# A nanobody against a Treponema cofactor biosynthesis protein

The target is the dinitrogenase iron-molybdenum cofactor biosynthesis domain-containing protein from Treponema sp.

Target sequence, possibly a single domain: MADKLVGFASLDGLAVDEHFGHAQYWQIYNFAGDAEFVETRKMPPVCGGSCSENFEPAYQLLKDCKALFVAKIGQSAAAYMLGKGLKVFEAAGSIDRLALAIKEQGLV

Starting nanobody, numbered sequentially along the chain, as the target is: QVQLQESGGGLVQAGGSLRLSCAVSGITISDYSMYWYRQAPGKQRELVAIIIDEDSIIYADSAKGRFTISRDNTKNTVYLQMDNLKPEDTAVYYCNAKRGSANYWGQGTQVTVSS

Computed backbone of the complex, before any changes:
């Protein structure tokens, strides 16, 4: 019964298409059963004109997630999130197809 | 009757590159999700990359930025391009095909990266 939340960096809600540093929209899915859409969370981009390497606001927004899926993530950001216990995957393609693979492989 | 045969492994110096191939017979790879896994001595087998279709790919943390999964459906073959290799990439690399309950494994190919 415990939630297994996963965040996808996606502007249009259909495909993973955002770099972690530029992501403004996170599509949250619950993988406790079938992968079901929960909500969209919005934040200012981490690198919104200058990259301060302040990743804490993104972590606070997303810390209830087991994993994040982004088009690309820099080494500093990935290390920060992993140090907080939040795994970040680089991925491409539709959320629906990625969700099937995530569930079948038990990635979360 | 289904066979996944990895090749392209070997010994390479750190910083070098290798391309692994997984030639598949008995199934059509475009109907399957195709995987690369690796297992280093004394460690559990770990996911490296998944290709679900031409446009849907997932890379594990160990692979991102350095490895590229691809496939050629006309040759029924999956590839793993490995660049900027490090000694910690030393492992047996396995190809795997999955669809529903179907789950086929190759025998693995050894990759050894010397420092």
């Amino acid at each position: 019964m415990a939630d297994k939340l996963v965040g996808f960096a996606s502007l249009d809600g259909l495909a993973v298409d955002e770099h972690f540093g530029h992501a403004q929209y996170w599509q949250i899915y619950n993988f406790a059963g079938d992968a079901e859409f929960v909500e969209t969370r919005k934040m200012p981009p981490v690198c919104g004109g200058s990259c301060s390497e302040n990743f804490e606001p993104a972590y606070q927004l997303l810390k209830d997630c087991k994993a994040l899926f982004v088009a690309k993530i820099g080494q500093s950001a990935a290390a920060y999130m992993l140090g907080k216990g939040l795994k970040v995957f680089e991925a491409a393609g539709s959320i629906d197809r990625l969700a099937l693979a995530i569930k079948e492989q038990g990635l979360v | 009757q289904v066979q996944l045969q990895e090749s392209g492994g070997g010994l390479v110096q750190a910083g070098g590159s290798l391309r692994l191939s997984c030639a598949v017979s008995g199934i059509t790879i475009s109907d399957y999700s195709m995987y690369w896994y690796r297992q280093a001595p004394g460690k559990q087998r770990e996911l490296v990359a998944i290709i679900i279709d031409e446009d849907s790919i997932i890379y594990a943390d160990s692979a991102k930025g350095r490895f590229t999964i691809s496939r050629d459906n006309t040759k029924n073959t999956v590839y793993l391009q490995m660049d900027n290799l490090k000694p910690e990439d030393t492992a047996v690399y396995y190809c795997n095909a999955k669809r529903g309950s179907a789950n086929y494994w190759g025998q693995g190919t050894q990759v050894t990266v010397s420092s």

All structures and effects described here come from a prediction model and may differ from real binding.

## The binder's CDR1 and CDR2

The first variant carries S56K, in CDR2. The model cannot place the starting design reliably, so S56 has no contacts to assign. The variant ranks lower. Its placement is also uncertain, leaving no structural explanation, and the starting design remains the incumbent.

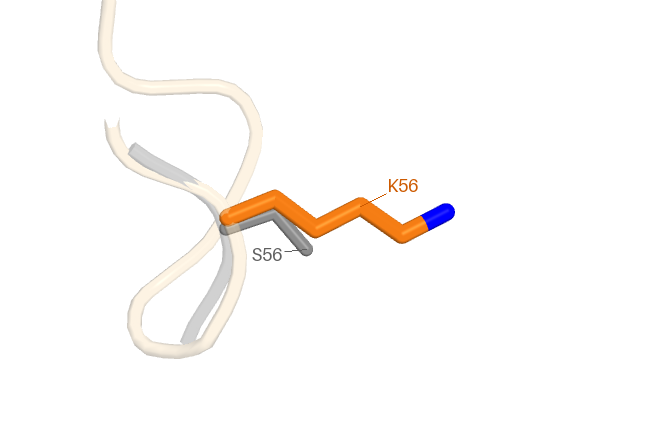
S56K, with the old binder laid onto the new pose, shows the old side chain in gray and the new in orange, with no target residue (blue in close-ups) near enough to draw. Here and below, any dashes link polar atoms that lie close in one sampled model; only those that persist from model to model count as bonds in the text.

Y35T+S56K combines that lysine with an edit in CDR1. Neither original residue has a dependable partner. This pair also ranks below the start. The binder still finds no convincing position, and the threonine's own effect is unclear.

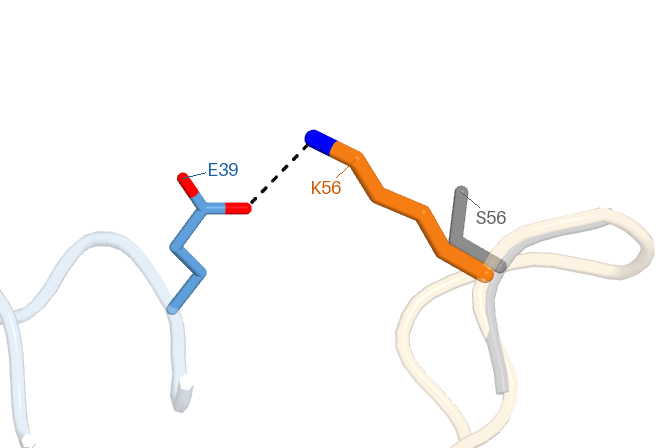
S56K is shown near target E39, with the old binder laid onto the new pose.

Y35I replaces the same tyrosine, still without known contacts, with a smaller aliphatic residue. The edit is predicted to boost binding greatly, and the variant becomes the incumbent. The binder now has a credible pose, with I35 grazing target Q105. So light a contact suggests that the gain comes from removing a bulky ring that obstructed the approach.

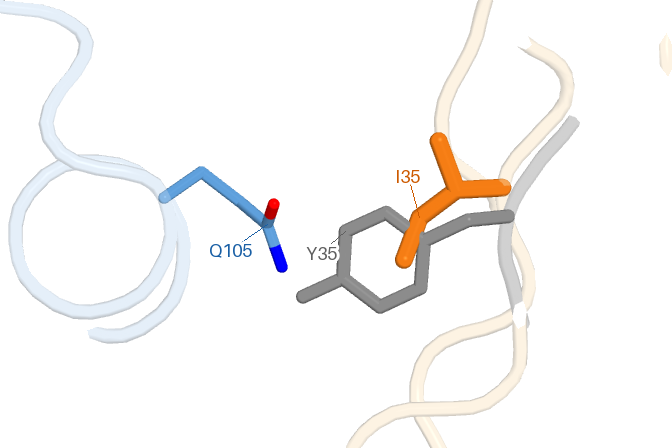
Y35I is shown with target Q105.

## CDR3 and the target helix

K98V edits a CDR3 lysine that rests against E104, on a target helix. Predicted binding diminishes sharply, so K98 stays. With valine, the model no longer settles on a pose. A short, uncharged side chain probably cannot replace the lysine's reach or its attraction to the acidic E104.

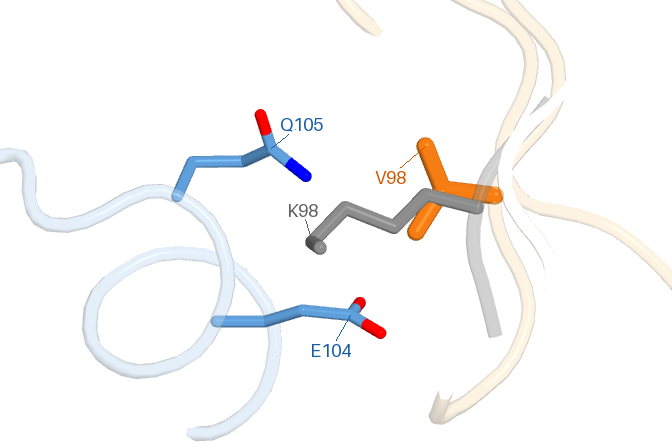
K98V is shown with target E104 and Q105.

## CDR2 and the target strand

S56T adds a methyl group to a serine that brushes target A92, G93, S94 and R97. The ranking is essentially unchanged, and the incumbent keeps S56. Threonine packs against target G93, R97 and L98, but closer contact brings no evident advantage.

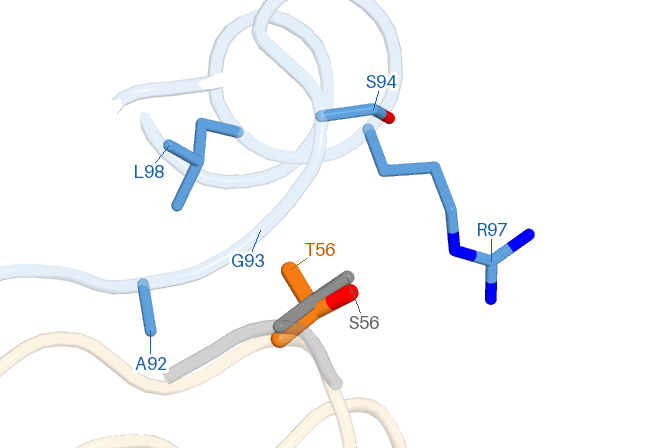
S56T is shown with target A92, G93, S94, R97 and L98.

Next comes I57T, at a residue whose backbone hydrogen-bonds to the backbone of target A92. This variant ranks higher and takes over as the incumbent. T57 makes the same bond. Threonine keeps isoleucine's strand-friendly branched shape while being smaller and more polar, but the contacts do not reveal why it is favored.

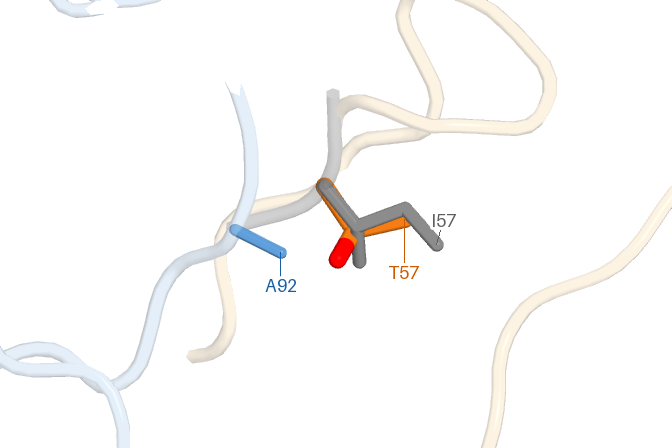
I57T is shown with target A92.

Y59L lies further along the same stretch, where the tyrosine pairs backbone to backbone with target E90. It ranks much lower and is dropped. L59 keeps the pairing, but binder D61 loses its packing against target L82. The tyrosine side chain may help position the neighboring segment, so an intact backbone bond does not make a side chain dispensable.

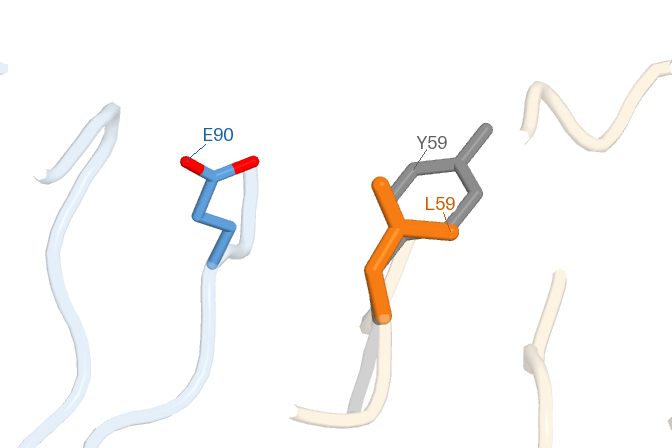
Y59L is shown with target E90.

## CDR2 around the target helix

I50N puts a polar amide in place of an isoleucine that packs against target Q105. The edit is predicted to diminish binding severely, and I50 is retained. N50 does hydrogen-bond to Q105, but binder Y37 loses its own bond to that glutamine. Binder I52 also stops packing against target R97, and binder D55 loses its backbone bond to target G93. The new bond seems a poor trade for nonpolar packing that supports the surrounding contacts.

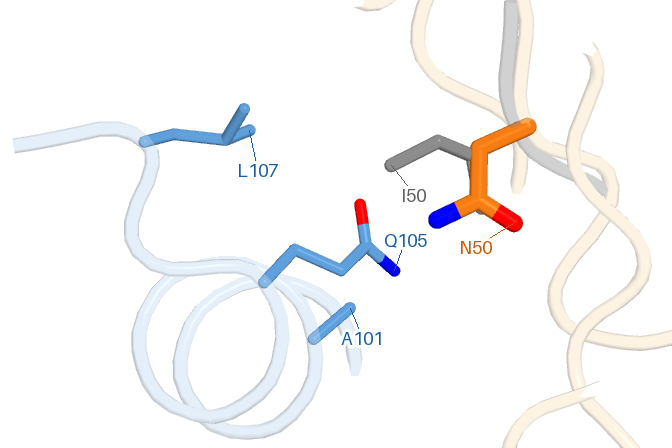
I50N is shown with target A101, Q105 and L107.

I52E+T57V alters both an isoleucine lying against target R97, L98 and A101 and the threonine paired with target A92. The variant falls far below the incumbent. No reliable pose survives. Placing a charge against L98 and A101 is the likelier cause, even with R97 nearby, although the two edits are not tested separately.

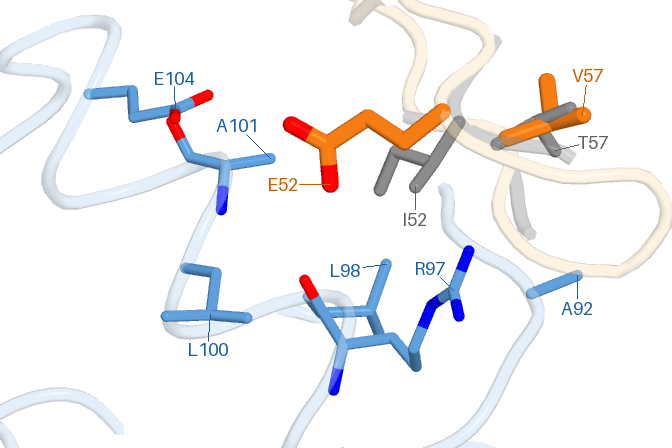
I52E+T57V is laid onto the earlier design's pose, with target residues including A92, R97, L98 and A101.

I58R changes a side chain nestled among target F69, F89, L98 and L107. Here the model predicts a large loss of binding, and the incumbent stands. The arginine variant cannot be placed with confidence. These target residues form a hydrophobic pocket, which probably offers neither room for arginine nor compensation for burying its charge.

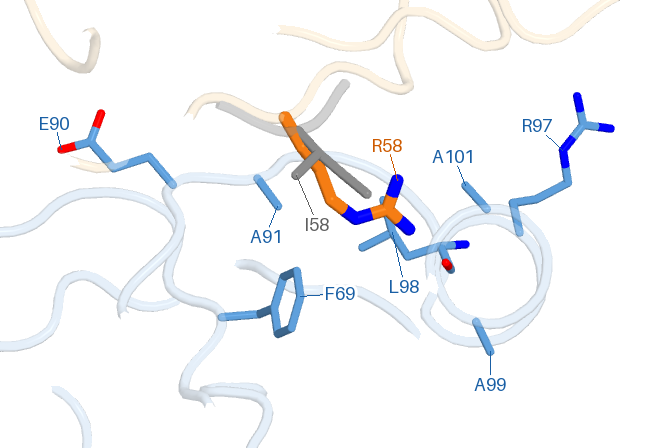
I58R is laid onto the earlier design's pose, with target residues including F69, A91, L98 and A101.

D53E lengthens the acidic residue that forms a salt bridge with target R97. It ranks lower, so aspartate stays. The bridge persists, and binder S33 gains a hydrogen bond to target E104. However, binder L47 loses its packing on target L107, I52 its packing on target L98, and D55 its backbone bond to target G93. Accommodating the extra methylene may shift the binder away from those partners.

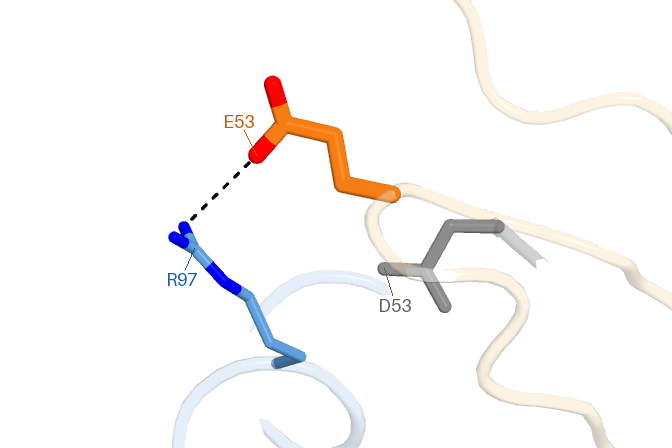
D53E is shown with target R97.

## Contacts on the strand and the helix

T57L returns a hydrophobic side chain to the position that bonds with the backbone of target A92. The variant ranks about level with the incumbent, which keeps threonine. L57 preserves the bond. Since leucine does about as well, polarity alone cannot explain threonine's earlier advantage over isoleucine.

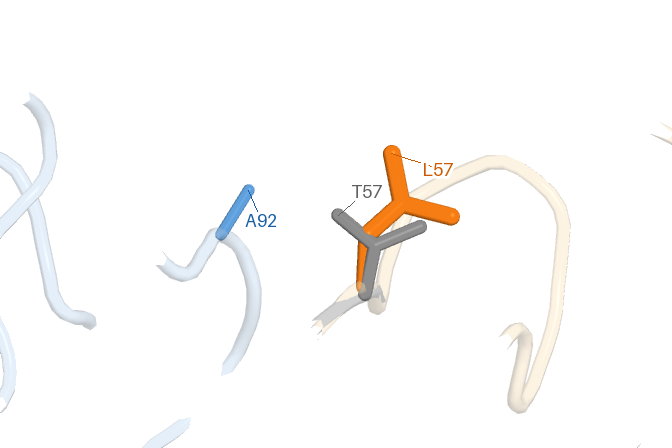
T57L is shown with target A92.

In CDR3, R99Y replaces an arginine that only skims target E104. Predicted binding diminishes, and the edit is set aside. The tyrosine touches E104 just as lightly. Losing a positive charge near the glutamate may matter, since electrostatic attraction does not require tight packing.

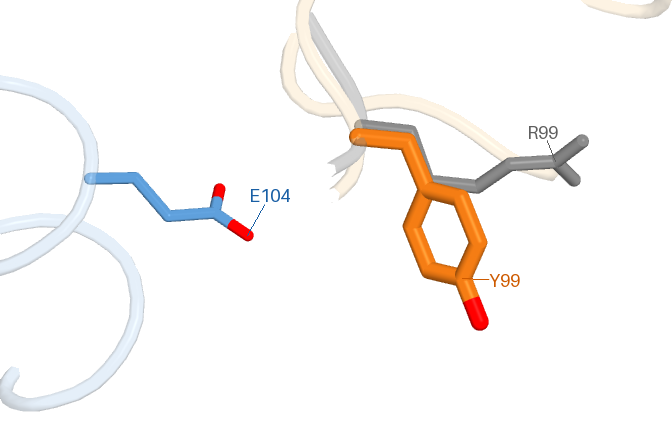
R99Y is shown with target E104.

I35S+I52V shrinks two side chains. In the incumbent, I35 packs against target Q105, and I52 against target R97, L98 and A101. Together the edits are predicted to boost binding, and both pass into the new incumbent. S35 hydrogen-bonds to Q105, while V52 only grazes R97 and A101. A small hydroxyl plausibly suits the glutamine's amide, and valine keeps position 52 nonpolar, but neither edit can be credited alone.

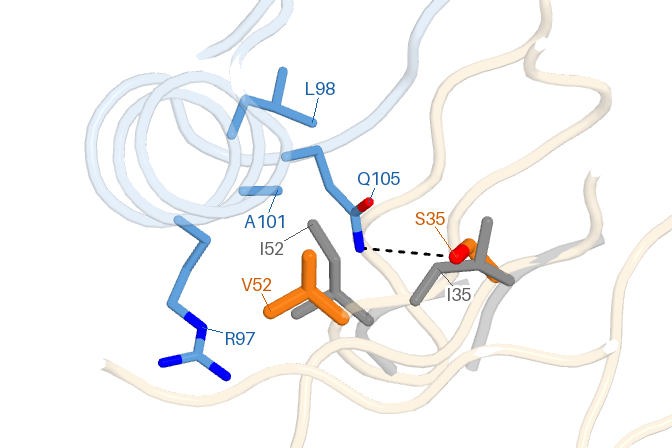
I35S+I52V is shown with target R97, L98, A101 and Q105.

D55E extends a residue whose backbone bonds to that of target G93. It makes no appreciable difference to the ranking, so D55 remains. The glutamate keeps the bond. The same substitution was costly at position 53, perhaps because that contact runs through the side chain, whereas this one uses the main chain.

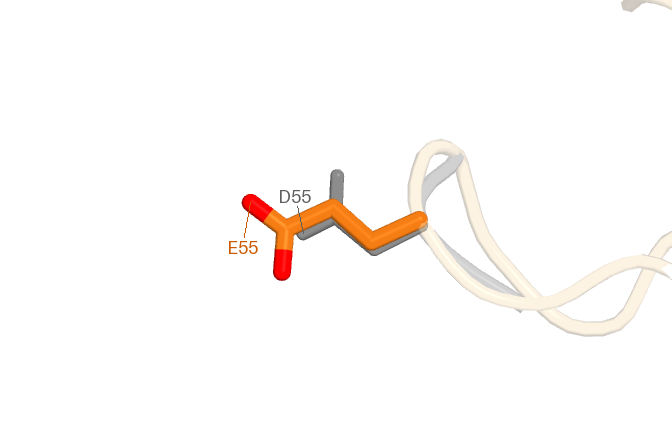
D55E is shown with no target residue near enough to draw.

S35I+Y59H edits the serine bonded to target Q105 and the tyrosine paired with target E90. The combination ranks far lower and is not kept. I35 packs against Q105 in place of the hydrogen bond, and H59 retains the backbone pairing. Isoleucine served at position 35 in earlier incumbents, while Y59L fared badly, so suspicion falls mainly on losing the tyrosine. Both edits may contribute.

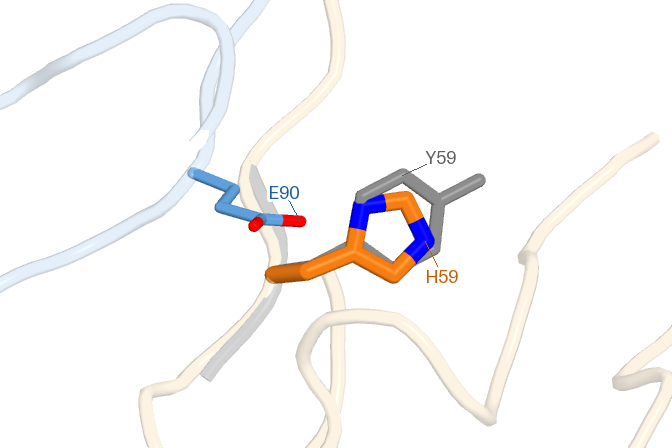
Y59H is shown with target E90.

I50E+I58Y replaces the isoleucine against target Q105 and the one among target F69, F89, L98 and L107. A steep drop in binding is predicted, and both isoleucines stay. The pose becomes uncertain. Glutamate brings charge to a packing position, and tyrosine may be too bulky for the pocket. Either could be responsible, as each position has already proved sensitive on its own.

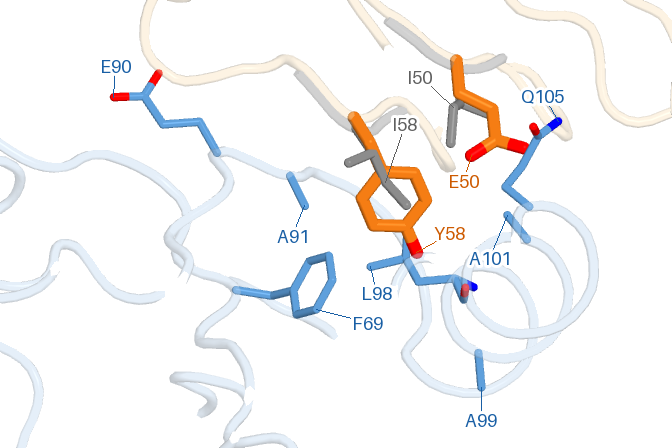
I50E+I58Y is laid onto the earlier design's pose, with target residues including F69, L98, A101 and Q105.

T57A+R99L changes the threonine bonded to target A92 and the arginine at the edge of target E104. This variant ranks lower, leaving the incumbent in place. A57 loses the backbone bond and merely brushes target E90, A91 and A92. Binder D55 also loses its bond to target G93, and I58 its packing on target L107.

Along the helix, L99 makes a backbone hydrogen bond to E104, binder S33 packs on E104 and gains a backbone bond to Q105, and V52 packs on R97. These gains apparently fail to offset the loosened strand pairing or the lost positive charge, though the effects of the two edits cannot be separated.

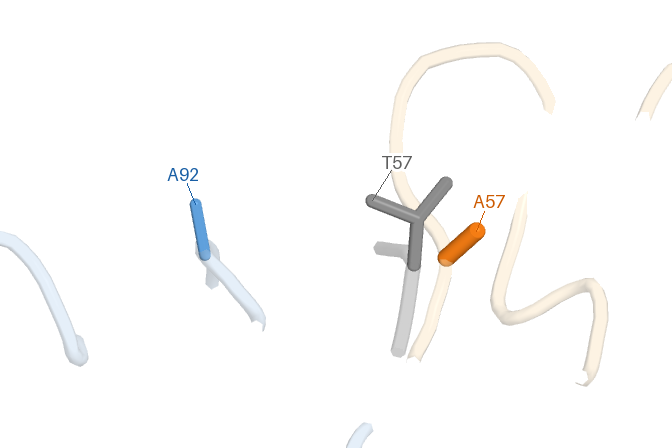
T57A is shown with target A92.

## The whole interface

The best design overall carries Y35S+I52V+I57T. It ranks far higher than the start, and its interface is predicted with confidence.

Final sequence: QVQLQESGGGLVQAGGSLRLSCAVSGITISDYSMSWYRQAPGKQRELVAIIVDEDSTIYADSAKGRFTISRDNTKNTVYLQMDNLKPEDTAVYYCNAKRGSANYWGQGTQVTVSS

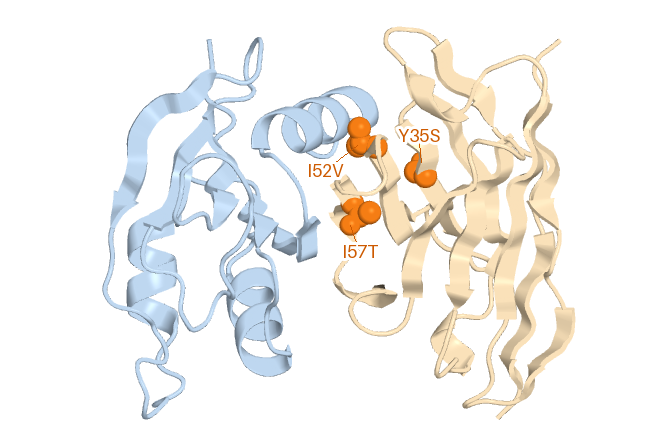
The final complex has the target in pale blue, the binder in pale orange and the side chains that differ from the start as orange spheres.

The predictions favor a binder whose CDR2 runs alongside the target strand and the adjoining loop, with D55, T57 and Y59 bonding backbone to backbone with target G93, A92 and E90. Position 55 accepts either acid and position 57 takes threonine or leucine, but position 59 prefers tyrosine. Between them, binder I58 supplies a compact aliphatic side chain to the pocket of target F69, F89, L98 and L107. Framework residues extend the contact, L47 against target L107 and K64 against target I73 and E90.

On the helix, target Q105 is the hub. It hydrogen-bonds with binder S33, S35 and Y37 and packs against binder I50 and K98, while the backbone of binder G100 bonds to target E104. The model favors a side chain smaller than tyrosine at 35, nonpolar residues at 50 and 52, the short aspartate at 53 for the salt bridge to target R97, and positive charges at 98 and 99.

The predictions argue against polar or charged residues at the packing positions 50, 52 and 58, against lengthening D53, and against giving up Y59 or the basic residues of CDR3. An added hydrogen bond is not expected to help if it costs the surrounding packing or the strand pairing.